Antibody substitutions against a DUF465 domain-containing protein

The target is a DUF465 domain-containing protein from Candidatus Lambdaproteobacteria: MEAKDRELLKTHRKSNYELDKLAKEHDELEAKISEMEHAKGLSPDDEIRLHKLKKRKLEGRERLEEIFQTLR

The starting antibody Fv, numbered sequentially along each chain: VH: EVQLQQSGPELVKPGASVKMSCKASGYGAYGASIHWVKQKPGQGLEWIGFIVLLTGSTKYNEKFKGKATLTSDKSSSTAYMELSSLTSKDSAVYYCARYSTDYSGLDYWGQGTTLTVSS VL: DVLMTQTPLSLPVSLGDQASISCRSSQSLVYSDGNTKLEWYLQKPGQSPKLLIYKVSNRFSGVPDRFSGSGSGTDFTLKISRVEAEDLGVYYCFQSLHLPLTFGGGTKLEIK

Here is the predicted structure of the unmutated complex.
Amino acid sequence: MEAKDRELLKTHRKSNYELDKLAKEHDELEAKISEMEHAKGLSPDDEIRLHKLKKRKLEGRERLEEIFQTLR
Amino acid sequence: EVQLQQSGPELVKPGASVKMSCKASGYGAYGASIHWVKQKPGQGLEWIGFIVLLTGSTKYNEKFKGKATLTSDKSSSTAYMELSSLTSKDSAVYYCARYSTDYSGLDYWGQGTTLTVSS
Amino acid sequence: DVLMTQTPLSLPVSLGDQASISCRSSQSLVYSDGNTKLEWYLQKPGQSPKLLIYKVSNRFSGVPDRFSGSGSGTDFTLKISRVEAEDLGVYYCFQSLHLPLTFGGGTKLEIK
């Protein structure tokens, strides 16, 4: 994330529900993915879930970039 | 993006304990997984363990169980490592580093905390 | 514990030379998703380590394209096509799959 975009997030987060939600969701996904990547013996179902969490994290980042483009 | 600021150098006597800190700031800091790494003077890197700041979940290198204790304060995005029953073998630089789930690697490192255990 | 064996331990070079560093793991580093959890770090004198390469061959942001990683399973290589003064320091391979996570012993890249 560029420094300009960090300032946009800081400035608009309180008044923009979607920005705040995306930032919180990113933190939660980061924590969950980290725990799962270092767990021993993931089941095939756990591996599918891990993939979906990583995809959701990527989608959230893409949405943040779209919003930043409208604020620049 | 993420910045890791570690507490200052420590000079302690054998048998004491020390608690050092690693404060994460920036986007994604709250959800970060913080890994700790030991480096003795002029030597290589040794992984100690990690803590997930948001949940407090930990994993340790068995070699460091009983020596190192990892805790966190999620409200301040700060990880702590306490080293107990110190001996000269514990003299080292201790790094904290953030684990990235995108890269599956340690992408941001603190500046290191130097611990000197001296009689 | 997964043993990470680096060779050579010391690699003296002249500026502009190609450098090649080997890392071998005692176990496969291939994760169930097909990714191989092998990284390279550079520690310059007096500095913290910095991520250079992740997942065998992917350069981290800001890493020059003269750095390249390759390998598979248990046998990995880091190459520097033309060594510059800023490349000097100690290179570590690291496996991030098997607990405890383990570093290689390091390879010191230094001027002849």

All structures and binding effects described here are computed predictions, not measurements.

What does heavy H35->S / light L99->T do to the starting design, our initial baseline?

Result: Computed binding is essentially unchanged, and the baseline stays. Both original residues only graze target H38. The heavy serine makes no lasting contact, while the light threonine brushes target H38 and K40, so little seems to be at stake in either substitution.

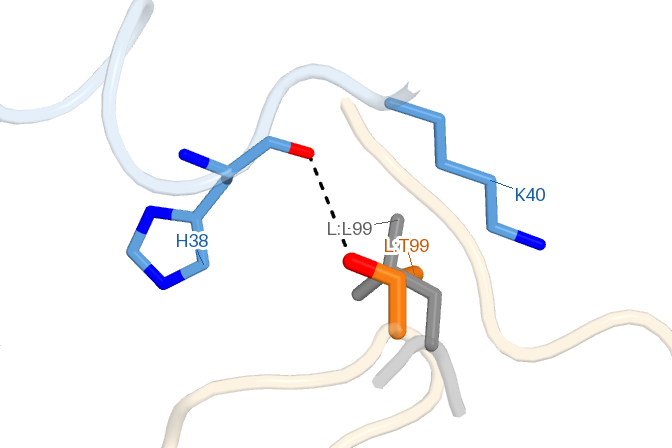
Light L99->T near target H38 and K40, with the old side chain in gray, the new one in orange and target residues in blue. Each close-up shows one of several predicted models, with close polar atoms joined by dashes; some don't hold up in repeat predictions, and the text doesn't count them.

How does heavy S33->E / light S96->N compare?

Result: It outperforms the baseline in silico, and both substitutions carry forward. Heavy S33 hydrogen-bonds to target S34. The longer glutamate keeps that bond, rests against S34 and also bonds to target H38. Light S96 hardly reaches H38, but asparagine hydrogen-bonds to it.

Elsewhere, light Y31 and S32 gain bonds to the target backbone, while light K37 loses its salt bridge with target E37. Giving the histidine polar partners from both chains plausibly helps, though neither substitution can be credited alone.

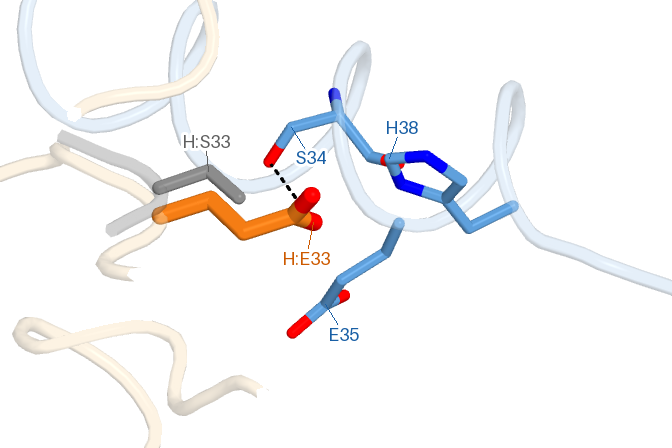
Heavy S33->E with target S34, E35 and H38.

What happens with heavy D102->I / light Y31->F?

Result: Computed binding drops sharply, and the baseline is kept. Heavy D102 forms salt bridges with target K57 and R61, which isoleucine cannot do. Light Y31 lies against target E37, G41 and L42 and hydrogen-bonds to the backbone of M36 and A39. Phenylalanine keeps the ring but lacks the hydroxyl. Either loss could matter, but the variant has no reliable pose to inspect.

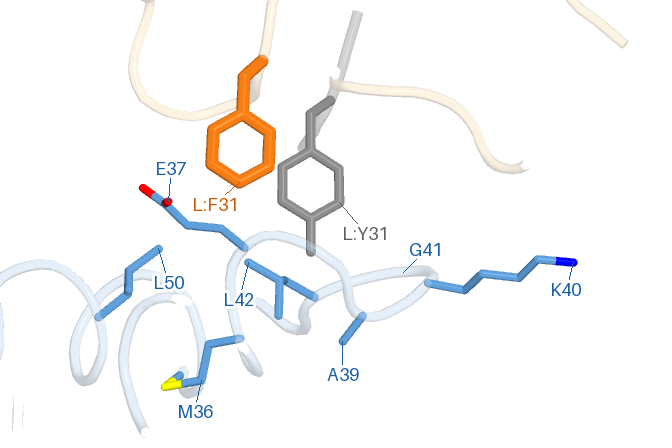
Light Y31->F with target M36, E37, A39, G41 and L42.

And heavy Y99->H / heavy D102->F?

Result: This variant underperforms badly in silico and is dropped. Heavy Y99 lies across target S34, E37 and H38, hydrogen-bonding to E37, and the shorter histidine may not span that patch. Phenylalanine at heavy 102 offers no charge to target K57 and R61. These remain inferences, as the complex cannot be modelled with confidence.

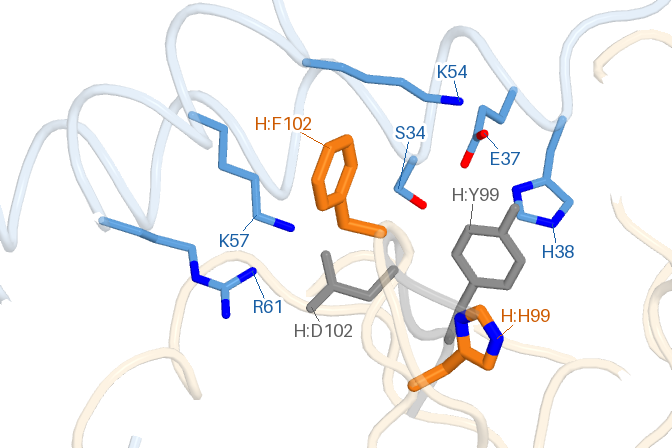
Heavy Y99->H / heavy D102->F with target S34, E37, H38, K57 and R61.

How does the design respond to heavy Y30->W / heavy D102->T?

Result: Computed binding falls a long way, so neither substitution stays. Tryptophan at heavy 30 sits against target D27, as the tyrosine does. Threonine at heavy 102 hydrogen-bonds to target K57, but the salt bridges to K57 and R61 are gone. A neutral hydrogen bond is probably a poor replacement for charge pairing, although the bulkier tryptophan may share the blame.

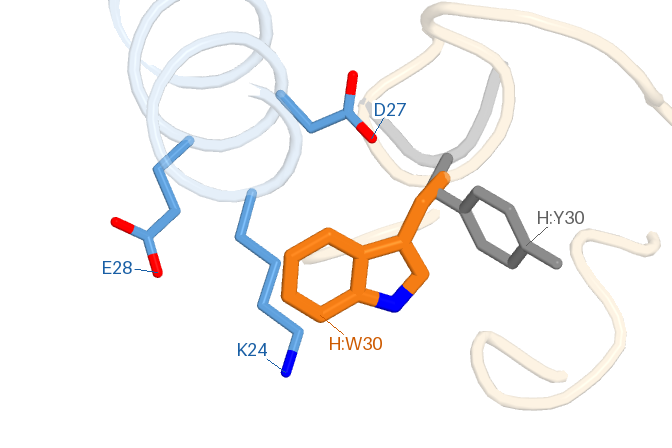
Heavy Y30->W with target K24, D27 and E28.

What is the effect of heavy Y27->R / light L101->F?

Result: The pair falls far behind the baseline in silico and is discarded. Heavy Y27 nestles among target M1, L9, A23, H26 and L64, a largely hydrophobic patch that should suit a ring better than a charged arginine. Light L101 only skims target H38, and phenylalanine could crowd that spot. No dependable pose emerges to test either idea.

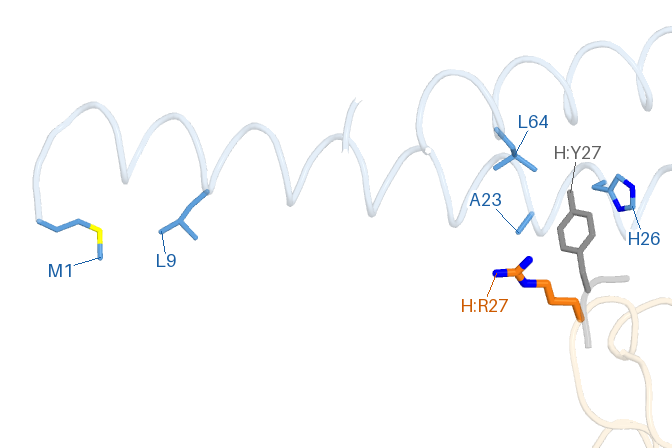
Heavy Y27->R with target M1, L9, A23, H26 and L64.

Where does heavy F50->L / light Y31->R leave the design?

Result: Computed binding goes up, and this variant becomes the baseline. Leucine at heavy 50 preserves the phenylalanine's contact with target H38. Arginine at light 31 gives up the tyrosine's backbone hydrogen bonds, keeps the contact with target L42 and forms salt bridges with target E37 and E47.

Light S32 also gains a hydrogen bond to E47, while heavy E33 settles against H38 and loses its bond to S34. A positive charge between the target's glutamates is a likely benefit, even with target K54 nearby, but the leucine may contribute too.

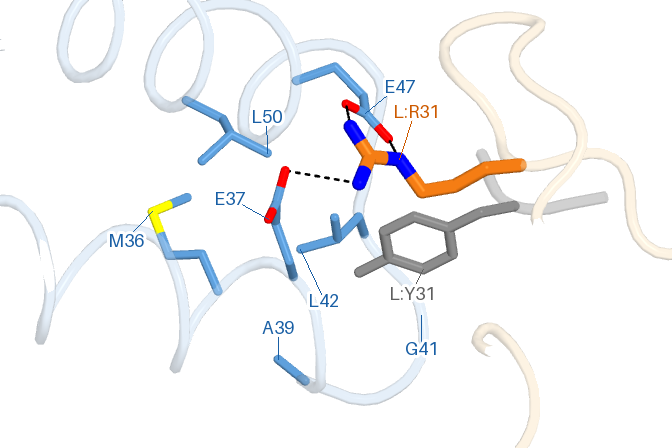
Light Y31->R with target E37, L42, E47 and L50.

What comes of heavy L54->K / heavy K59->L?

Result: Computed binding goes down steeply, leaving the baseline in place. Heavy L54 rests on target E28 and A31, whereas heavy K59 is only at the fringe of target H38. Lysine might be expected to pair with E28, yet no trustworthy pose forms. Leucine's nonpolar fit against A31 may matter more, though the contacts cannot settle this.

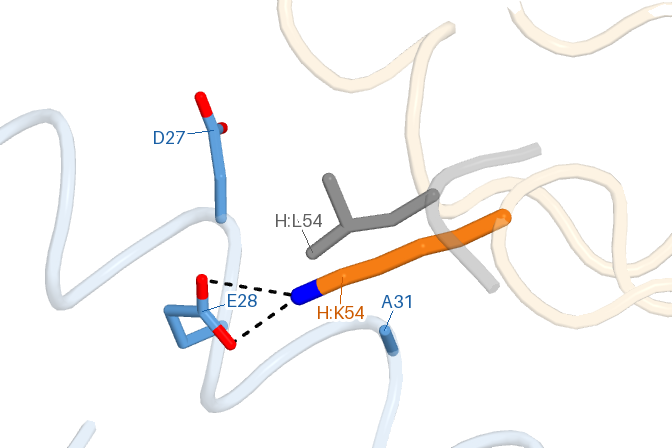
Heavy L54->K with target D27, E28 and A31.

How does heavy E33->V / heavy T55->S fare?

Result: It underperforms by a wide margin in silico and is set aside. Valine cannot reproduce the hydrogen bond from heavy E33 to target H38. Heavy T55 both touches and hydrogen-bonds to target E35, and serine retains the hydroxyl without the methyl group. Losing the glutamate looks like the larger change, but the pose is too uncertain to confirm it.

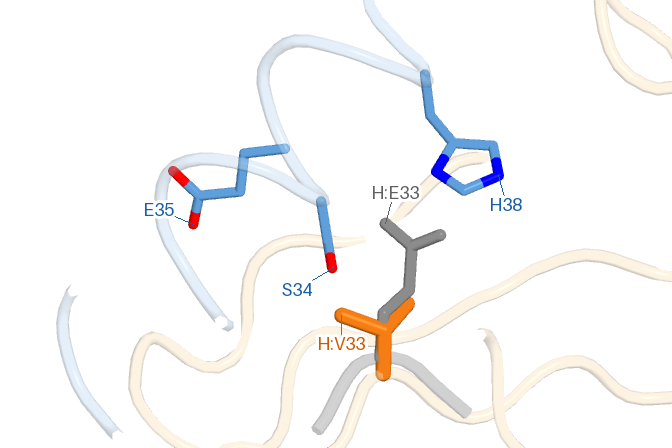
Heavy E33->V with target S34, E35 and H38.

What about the combination heavy E33->V / heavy L54->P?

Result: Computed binding again drops heavily, and the baseline holds. The polar partner for target H38 is missing once more. Proline also removes the leucine that covers target E28 and A31, and may distort the heavy CDR2 loop. With no convincing pose, the causes cannot be separated.

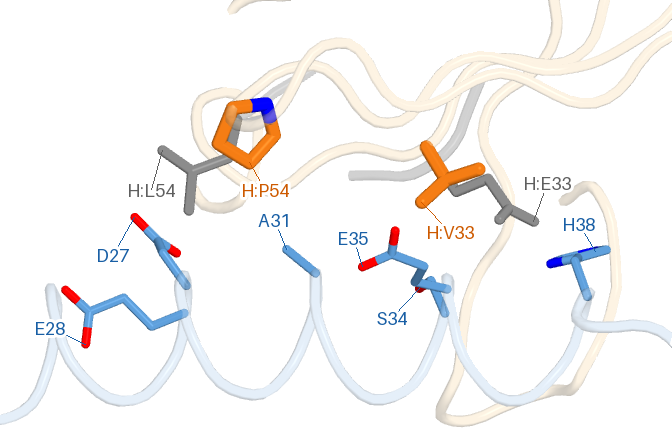
Heavy E33->V / heavy L54->P with target E28, A31, S34 and H38.

What does heavy Y27->G / light S32->R bring?

Result: The variant underperforms in silico and is not adopted. Glycine leaves the tyrosine's hydrophobic patch empty and only grazes target R6. The backbone hydrogen bond between heavy G31 and target A31 disappears too. Arginine at light 32 keeps the serine's bond to the target L42 backbone and touches target P44 and E47, but loses the hydrogen bond to E47. The missing ring is a plausible cost, though it is not tested alone.

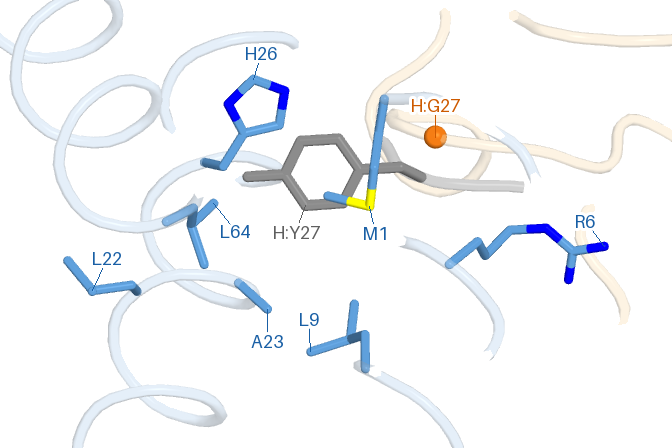
Heavy Y27->G with target M1, R6, L9, A23, H26 and L64.

How do things change with heavy Y99->K / heavy D102->S?

Result: There is a large fall in computed binding, and both substitutions are left behind. Lysine could in principle pair with target E37, but it lacks the tyrosine's broad face for target S34 and H38. Serine cannot form salt bridges with target K57 and R61. The placement is unreliable, so either change could be responsible.

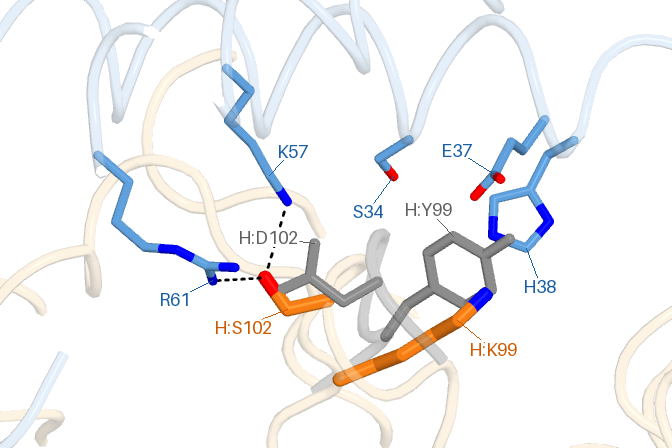
Heavy Y99->K / heavy D102->S with target S34, E37, H38, K57 and R61.

What follows from heavy G31->I / heavy E33->I?

Result: The baseline far outperforms this variant in silico and is retained. Heavy G31 comes close enough to target A31 for a backbone-to-backbone hydrogen bond, which may leave no room for a branched side chain. Isoleucine at heavy 33, like valine, cannot make the glutamate's bond to target H38. No credible pose is available to check either explanation.

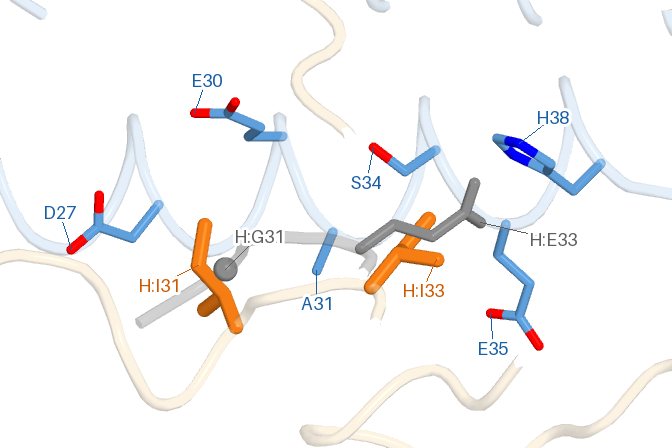
Heavy G31->I / heavy E33->I with target A31, S34 and H38.

What is the outcome of light R31->S / light D33->E?

Result: Computed binding goes down, so the baseline stands. Serine at light 31 has no stable contact, giving up the arginine's salt bridges to target E37 and E47. Light D33 sits against the like-charged target E47. Its glutamate replacement reaches target L50 and forms a salt bridge with K54, but comes near E37. The new charge pair apparently does not make up for the losses.

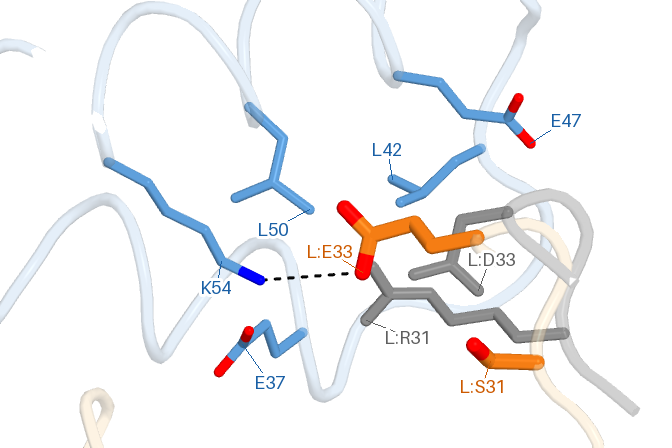
Light R31->S / light D33->E with target E37, L42, E47, L50 and K54.

How does heavy G28->L / heavy T55->I perform?

Result: It underperforms severely in silico and is not kept. Heavy G28 lightly touches target H26 and D27, where leucine might crowd the interface or restrict the loop. Isoleucine removes the hydroxyl through which heavy T55 bonds to target E35. Both readings are tentative because the modelled pose is uncertain.

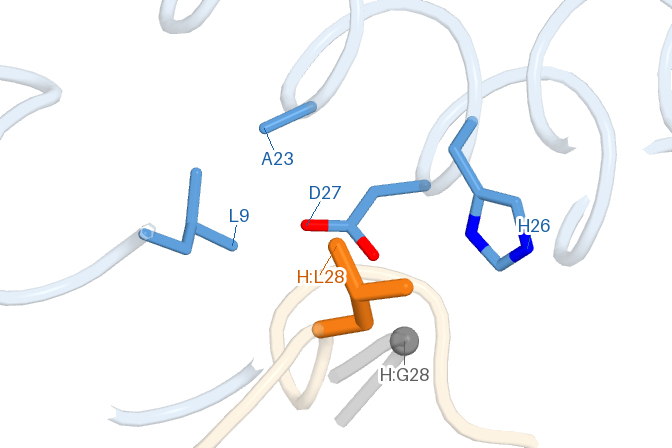
Heavy G28->L with target L9, A23, H26 and D27.

The best design overall carries heavy S33->E / heavy F50->L / light Y31->R / light S96->N. It far outperforms the start in silico, with moderate confidence in its predicted interface.

Its sequence: VH: EVQLQQSGPELVKPGASVKMSCKASGYGAYGAEIHWVKQKPGQGLEWIGLIVLLTGSTKYNEKFKGKATLTSDKSSSTAYMELSSLTSKDSAVYYCARYSTDYSGLDYWGQGTTLTVSS VL: DVLMTQTPLSLPVSLGDQASISCRSSQSLVRSDGNTKLEWYLQKPGQSPKLLIYKVSNRFSGVPDRFSGSGSGTDFTLKISRVEAEDLGVYYCFQNLHLPLTFGGGTKLEIK

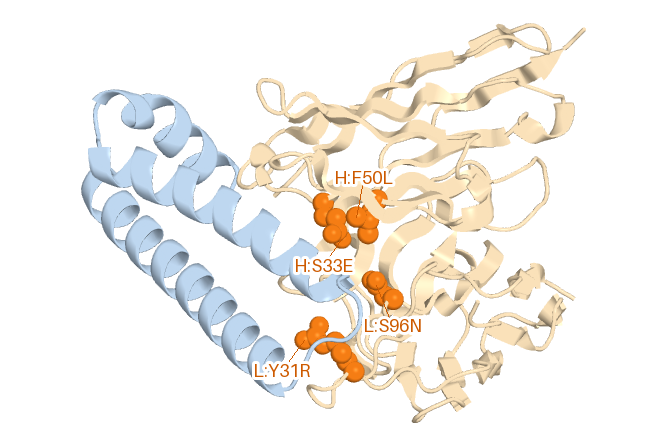
The whole final complex, with the target in pale blue, the binder in pale orange and side chains that differ from the start as orange spheres.

So what does this target want? Every substitution comes in a pair, so the lessons for single positions are inferences. The predictions favor matched charges: aspartate at heavy 102 for target K57 and R61, and arginine at light 31 for target E37 and E47. They favor polar partners for target H38, supplied by heavy E33 and light N96, with leucine sufficient beside it at heavy 50.

The predictions also favor keeping tyrosine at heavy 27 in the hydrophobic patch around target L9, A23 and L64, and at heavy 99 across target S34, E37 and H38. Heavy L54 covers target A31, and heavy T55 offers a hydroxyl to target E35. Heavy T101, never varied, hydrogen-bonds to target E30 and K57.

The changes to avoid, on these predictions, are neutralizing heavy 102, putting a branched hydrophobic residue at heavy 33, replacing the tyrosines at heavy 27 and 99 with smaller or charged residues, and adding bulk at heavy G28 or G31.